A nanobody against a Flavobacteriaceae acyl carrier protein

We start with a 117-residue nanobody that rests mainly through its CDR2 and CDR3 loops on the helices and loops of its target, an acyl carrier protein from Flavobacteriaceae. Every structure and outcome here is computed, and none has been confirmed by experiment.

Here is the target: MPEKNIQEIIQASFTKILGHDDFELKNETTAKDIDGWDSITHMMIINDIEEKLGIKFKLMDLMGLKNIEDLNHIISSKLG

And here is the starting binder: QVQLQESGGGLVQAGGSLRLSCKASGISSSDYSMTWYRQAPGKERELVALIYLGDLTETVDSVKGRFTISRDNVQNTVYLEMNNLKPEDTAVYYCNARRLMSDGDYWGQGTQVTVSS

Backbone model:
Amino acid sequence: MPEKNIQEIIQASFTKILGHDDFELKNETTAKDIDGWDSITHMMIINDIEEKLGIKFKLMDLMGLKNIEDLNHIISSKLG
Amino acid sequence: QVQLQESGGGLVQAGGSLRLSCKASGISSSDYSMTWYRQAPGKERELVALIYLGDLTETVDSVKGRFTISRDNVQNTVYLEMNNLKPEDTAVYYCNARRLMSDGDYWGQGTQVTVSS
């Protein structure tokens, strides 16, 4: 799957769950940078990404995520 | 001001049980992933069990079936139930809290668990 399409899918998941698009998903972006990204919407975003990409995150993958760069890295490894 | 305070450690004979507590103040523990780590003398700190957002849990293979992590959001406390303890479980046990998608975390002071043969 082309990385451009993956980025578009991730962006769509954030927009869908958060209900707005006033954000940028830069490598260094964290939860504090995006309005509405809290513990509840986080899990909804993660589940939506899993559904759209057909992947499953392990808890160990999720607990270590600090920013979008980490998220992109884990997604890439899952899609192999 | 965020503080994590571990308690419940002590000296116990092999096969015994202990319940560790991690009381959180200054945060709601339900908004954080909470992790128990342990560090034995001369070894690196290692993950033991975690409770993630939505109360999803995981334990490492070496303690699976013996240790259980849980959370009481009313008491703002995370527990580690430790059963069938072995001498190799001897370590200082640390509680860690990390807010989702953040590069910072909080650590407690640790509580000593000593398992005698």
């Amino acid at each position: 799957m082309p990385e451009k399409n993956i980025q578009e899918i991730i962006q769509a998941s954030f927009t869908k769950i958060l209900g707005h698009d006033d954000f940028e998903l830069k490598n260094e972006t964290t939860a504090k940078d995006i309005d509405g990204w809290d513990s509840i919407t986080h899990m909804m975003i993660i589940n939506d990404i899993e559904e759209k990409l057909g992947i499953k995150f392990k808890l160990m993958d999720l607990m270590g995520l600090k920013n979008i760069e980490d998220l992109n890295h884990i997604i890439s490894s899952k899609l192999g | 001001q965020v503080q994590l305070q571990e308690s419940g450690g002590g000296l116990v004979q092999a096969g015994g049980s202990l319940r560790l507590s991690c009381k959180a103040s200054g945060i709601s523990s339900s908004d954080y992933s909470m992790t128990w780590y342990r560090q034995a003398p001369g070894k690196e700190r290692e993950l033991v069990a975690l409770i993630y957002l939505g109360d999803l849990t995981e334990t490492v293979d070496s303690v699976k079936g013996r240790f259980t992590i849980s959370r009481d959001n009313v008491q703002n406390t995370v527990y580690l139930e430790m059963n069938n303890l072995k001498p190799e479980d001897t370590a200082v046990y640390y509680c860690n809290a990390r807010r989702l998608m953040s590069d910072g975390d909080y650590w407690g002071q640790g509580t000593q668990v000593t398992v005698s043969s």

Numbering runs sequentially along each chain, with no antibody scheme. In CDR2, the binder's Y52 hydrogen-bonds to target H42 and lies against M43, L59, L62 and M63, flanked by the binder's L50, L53 and L56. In CDR3, L100 covers target A31, W37, D38, S39 and H42. Its neighbour M101 makes a backbone hydrogen bond with target A31 and nestles among W37, H42, L65, N67 and I68. Each variant is built from the best design so far, which we'll call the reference.

Variant 1. Let's talk about M101Y with S102Q. The pair hurts predicted binding to the target. In the reference, the binder's M101 is closely surrounded, while S102 only grazes target L65 and K66. The variant can't be placed reliably, so we have no new contacts to read. A rigid ring may fit poorly where flexible methionine sits, but either substitution could be responsible.

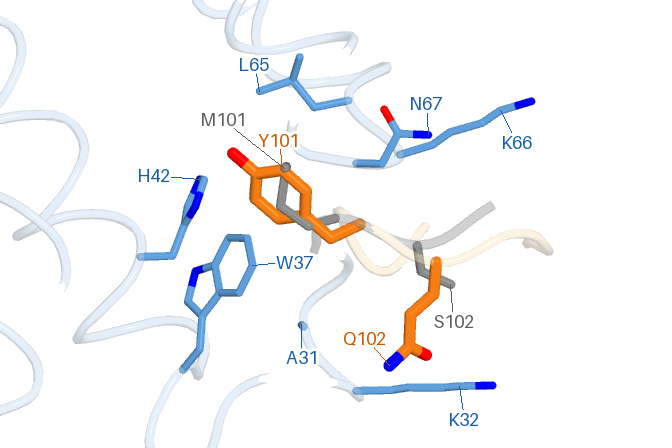
M101Y and S102Q near target A31, W37, L65 and K66, with old side chains gray, new ones orange and target residues blue. The close-ups each come from a single predicted structure, whose polar contacts are dashed; the discussion ignores those that don't recur across predictions.

Variant 2. As far as binding the target goes, L100K with D103Y is predicted to be detrimental. We put a charge where the binder's leucine meets target W37 and H42, and remove an acid that lies against target K66. Either could plausibly cost something, though no dependable arrangement emerges to tell us which.

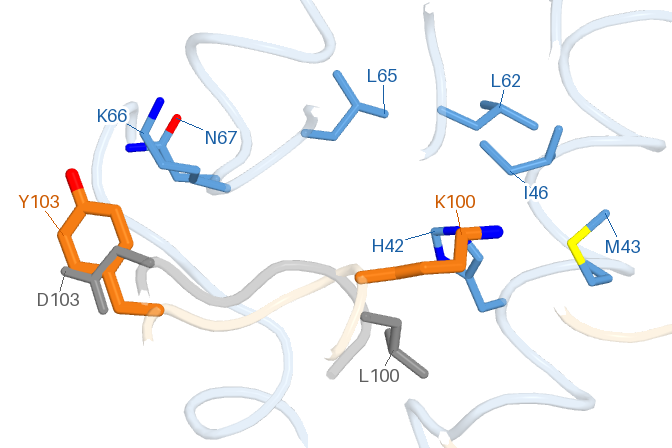
L100K and D103Y laid onto the earlier design's pose, with target H42, M43, L65 and K66.

Variant 3. What happens to predicted binding with Y52F and L100V is that it stays about where it was. The binder's F52 keeps target M43, L59 and L62, but loses M63 and the hydrogen bond to H42. The shorter V100 reaches only target H42. These thinner contacts don't explain the even result, and we keep the reference.

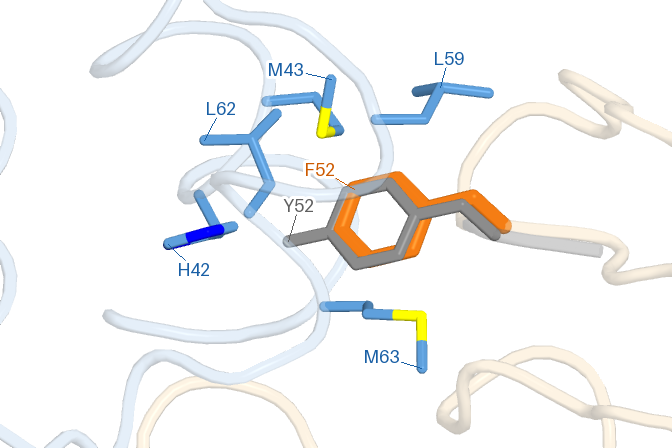
Y52F with target H42, M43, L59, L62 and M63.

Variant 4. The computed affinity of the L56R and M101L variant, set against the reference, comes out roughly even. The binder's R56 still touches target L59 and adds a salt bridge to E50, plus hydrogen bonds to N47 and the F57 backbone. Meanwhile, position 101 gives up its backbone bond to target A31 and its contacts with H42, N67 and I68. Gain and loss may cancel, and neither substitution is kept.

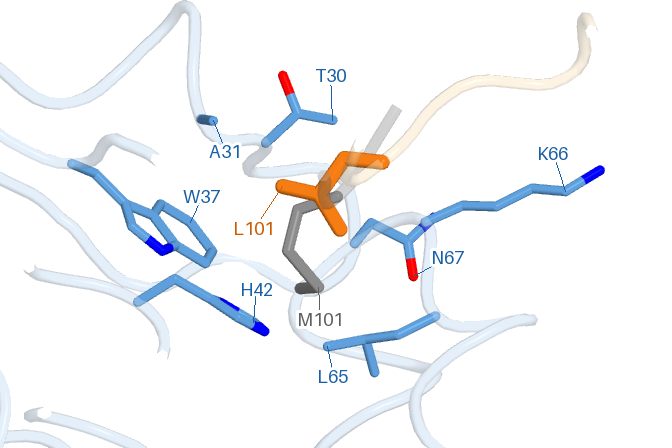
M101L with target A31, W37, H42, L65 and K66.

Variant 5. Introduced into the binder, L53P and G54L give a predicted affinity that is more or less conserved. Proline retains target S39 but lets go of H42 and M43, while the new leucine reaches target I40, where glycine had no lasting contact. We seem to trade one patch of packing for another, and the reference stands.

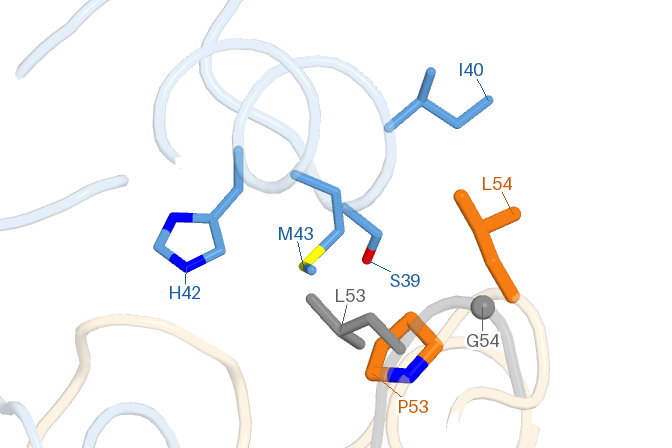
L53P and G54L with target S39, I40, H42 and M43.

Variant 6. Let's talk about T57Q with S102Y. Together they hurt modelled binding. Both original residues are peripheral, with T57 brushing target L59 and S102 brushing target L65 and K66. The variant finds no convincing placement. Larger side chains may be awkward here, but such light contacts offer little explanation.

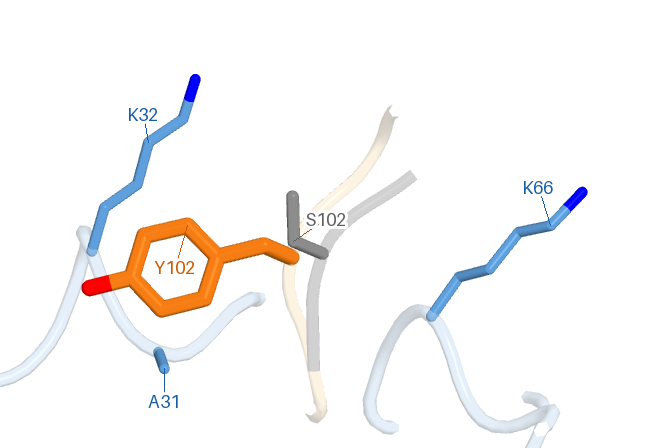
S102Y with target A31, K32 and K66.

Variant 7. As far as predicted binding goes, L56I with M101L is detrimental. The substitutions alter the residue beside target L59 and the one beside target A31 and W37, and the binder's position becomes uncertain. Recall that M101L comes out even when paired with L56R. Only position 56 differs between those variants, which suggests that arginine's polar contacts supply support that isoleucine cannot.

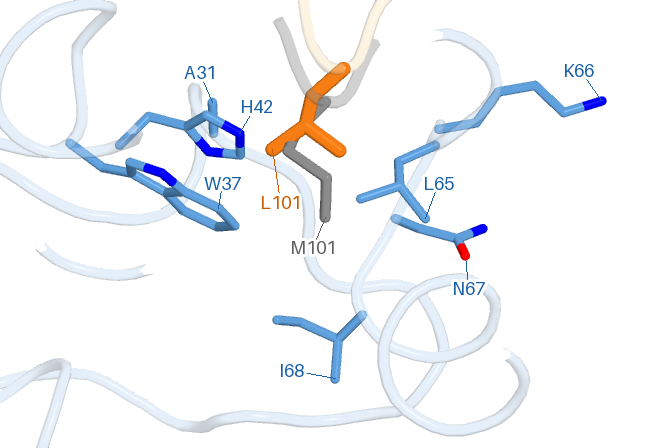
M101L with target A31, W37, H42, L65 and I68.

Variant 8. What happens to computed binding with D31L and Y52M is that it goes down. The binder's D31 only skims target S39, whereas its Y52 bonds to target H42 and covers a hydrophobic patch. Losing that ring is the likelier cause, although we have no trustworthy structure of the variant to check.

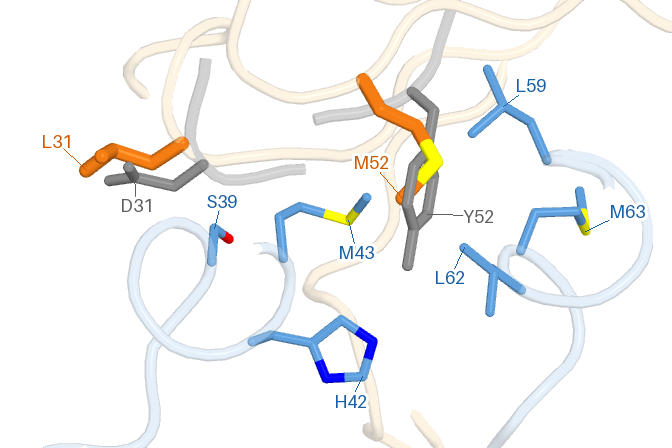
Y52M and D31L with target S39, H42, M43 and L59.

Variant 9. The expected affinity of the Y52M and L56M variant comes out behind the reference. Both original residues lean on target L59, and with two methionines the complex is poorly defined. Y52M has now lost ground with different partners, hinting that a flexible hydrophobic chain is no substitute for a flat ring here.

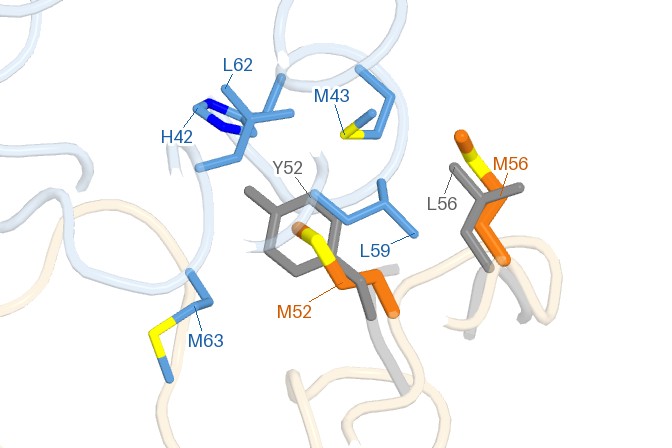
Y52M and L56M with target H42, M43, L59 and L62.

Variant 10. Introduced into the binder, R98D and L100F give a predicted affinity that is greatly improved. Where R98 hardly reaches target M63 and K66, D98 hydrogen-bonds to the backbone of target G64. F100 meets the same target residues as leucine, including W37 and H42, with a broader aromatic face. The binder's M101 also gains a backbone bond to target L65, though Y52 loses target M63. Fuller packing and less positive charge near target K66 may both contribute, but we can't divide the credit. This becomes the reference.

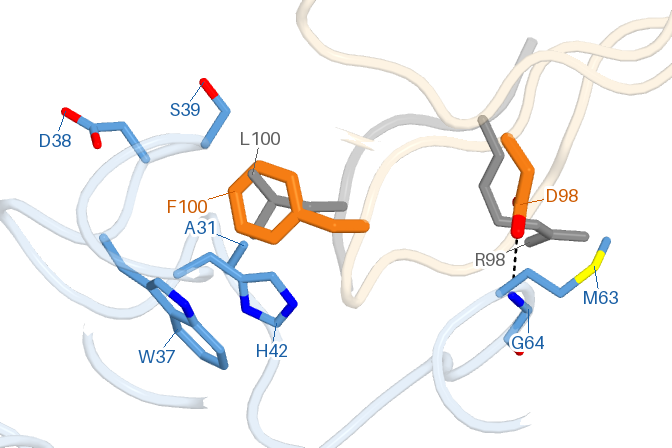
L100F and R98D with target W37, S39, H42, M63 and G64.

Variant 11. Let's talk about S29D with G54L. The pair helps predicted binding. This time, with L53 still beside it, the binder's L54 settles against target M43, adding a hydrophobic contact that glycine lacked. Binder T35 also picks up target M63. Position 29 has no stable contact before or after, so the leucine is the more visible explanation, though it isn't tested alone. We carry both substitutions into the new reference.

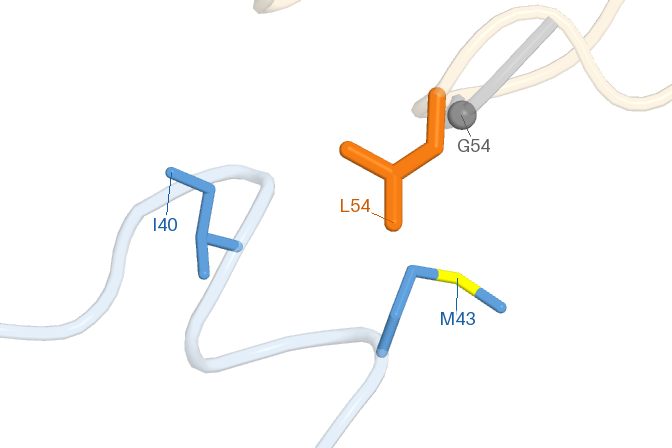
G54L with target I40 and M43.

Variant 12. As far as binding the target goes, S30A with F100W is predicted to be strongly detrimental. The binder loses the backbone hydrogen bond from position 30 to target S39. Tryptophan touches the same target residues as phenylalanine, so its contacts alone don't explain the drop. The larger ring may fit less well, the lost bond may matter, or both.

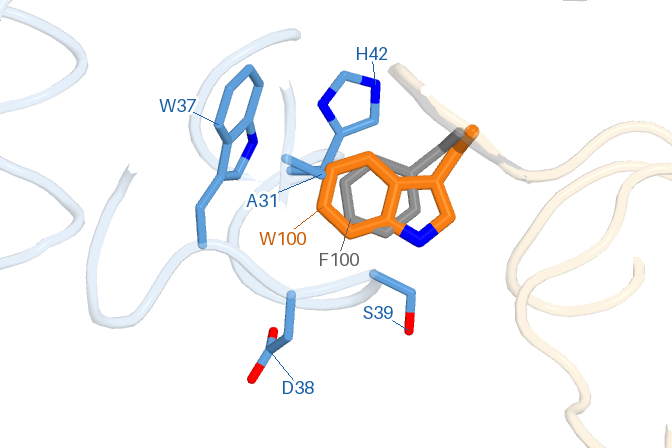
F100W with target A31, W37, D38, S39 and H42.

Variant 13. What happens to modelled binding with Y52V and D98K is that it falls sharply. Valine keeps only target L59, giving up M43, L62 and the hydrogen bond to H42. Lysine still touches target G64, but bonds to the L65 backbone instead. The stripped-down packing probably hurts, and so might restoring a positive charge at binder position 98.

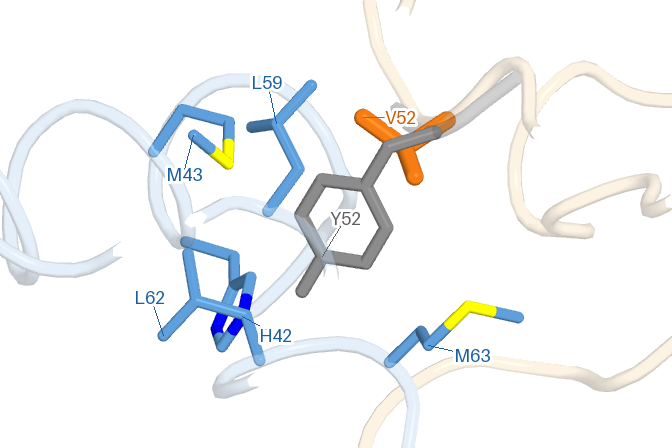
Y52V with target H42, M43, L59, L62 and M63.

Variant 14. The predicted affinity of the Y52F and M101R variant, set against the reference, comes out far behind. No reliable binding geometry emerges. Y52F removes the hydroxyl that bonds to target H42, but was tolerated in an earlier pairing. Suspicion therefore falls on arginine, which brings a charge to the place where methionine lies among target W37, L65 and I68.

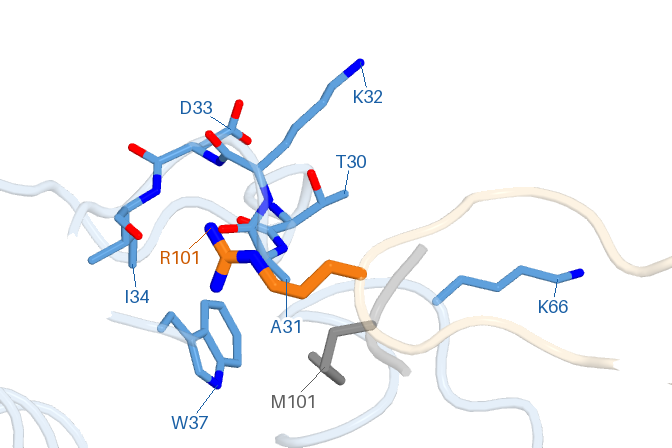
M101R laid onto the earlier design's pose, with target A31, K32, D33, W37 and K66.

Variant 15. Introduced into the binder, D98H and F100Q give a computed affinity that is severely compromised. We replace both the aspartate that bonds to target G64 and the ring that meets target W37 and H42, and the binder has no clear resting place. Polar glutamine may suit that surface poorly, though we can't separate its effect from the histidine's.

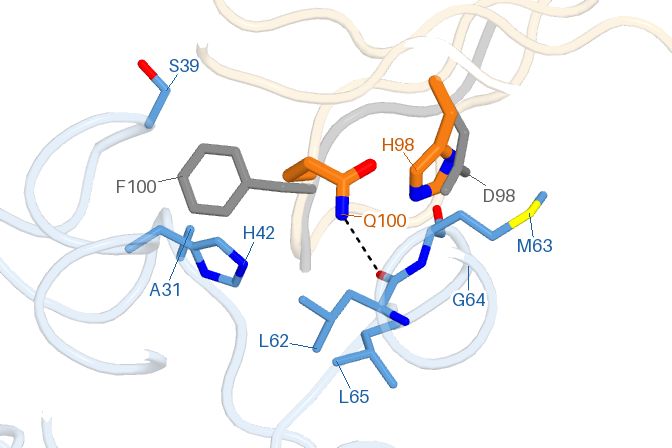
F100Q and D98H with target A31, S39, H42 and G64.

Variant 16. Let's talk about E58W with M101T. The pair hurts predicted binding badly. In the reference, the binder's E58 hydrogen-bonds to the backbone of target L59 and M60, a role tryptophan is unlikely to fill. Short, branched threonine probably can't match methionine's reach toward target L65 and I68 either. Both ideas remain inferences, since the variant's placement is unresolved.

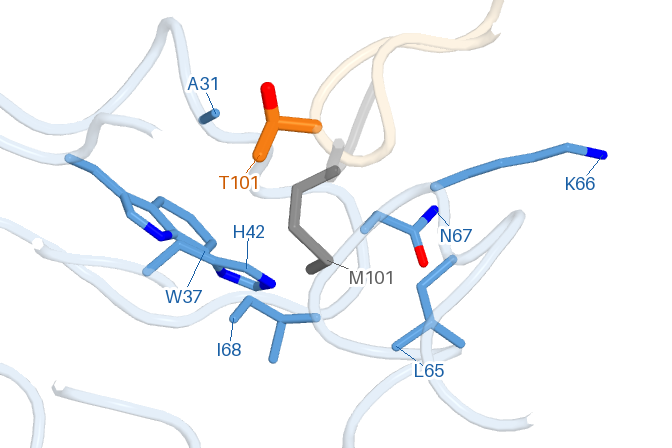
M101T laid onto the earlier design's pose, with target A31, W37, L65 and I68.

Variant 17. As far as expected binding goes, Y52N with L56E is highly detrimental. Asparagine loses tyrosine's hydrogen bond and packing, leaving a glancing touch on target L59, and the binder's L53 comes away from target H42 and M43. E56 still meets target L59, but sets a charge beside it. Both substitutions appear to leave this hydrophobic patch poorly matched, and the reference stays.

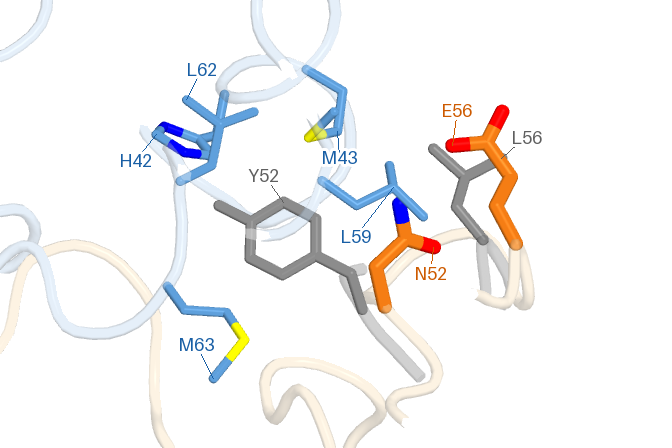
Y52N and L56E with target H42, M43, L59 and L62.

So the best design overall is variant 11, which carries S29D, G54L, R98D and L100F. It is predicted to bind far better than the start, and its interface is modelled with confidence.

Here is its sequence: QVQLQESGGGLVQAGGSLRLSCKASGISDSDYSMTWYRQAPGKERELVALIYLLDLTETVDSVKGRFTISRDNVQNTVYLEMNNLKPEDTAVYYCNADRFMSDGDYWGQGTQVTVSS

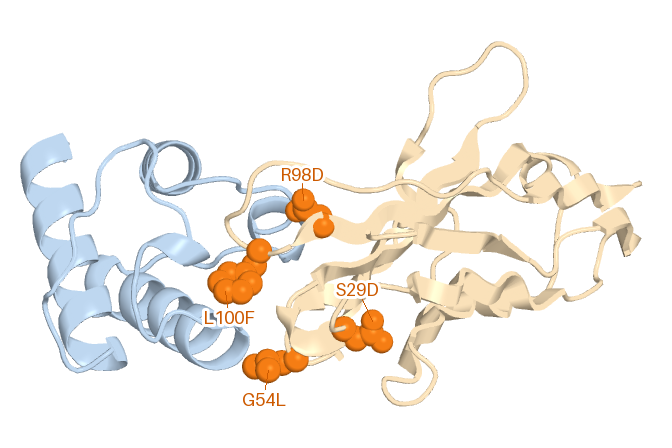
The whole final complex, with the target pale blue, the binder pale orange and side chains that differ from the start as orange spheres.

What does this target want from a binder? In CDR3, the predictions favor phenylalanine at 100 against target W37 and H42, together with aspartate at 98 bonding to the target's G64 backbone. They favor methionine at 101, with its side chain among target W37, L65 and I68 and its backbone bonded to A31 and L65. In CDR2, they favor an aromatic ring at 52 over target M43, L59 and L62, with tyrosine also bonding to H42. Leucines at binder positions 53, 54 and 56 extend that hydrophobic cover, although arginine appears acceptable at 56. The binder's S30 and E58 add hydrogen bonds that seem worth preserving.

Because the substitutions come in pairs, the cautions are less certain for any single residue. Still, the predictions argue against giving up the ring at 52, putting a positive charge at 98, using polar or oversized side chains at 100, and placing charged, aromatic or short polar ones at 101.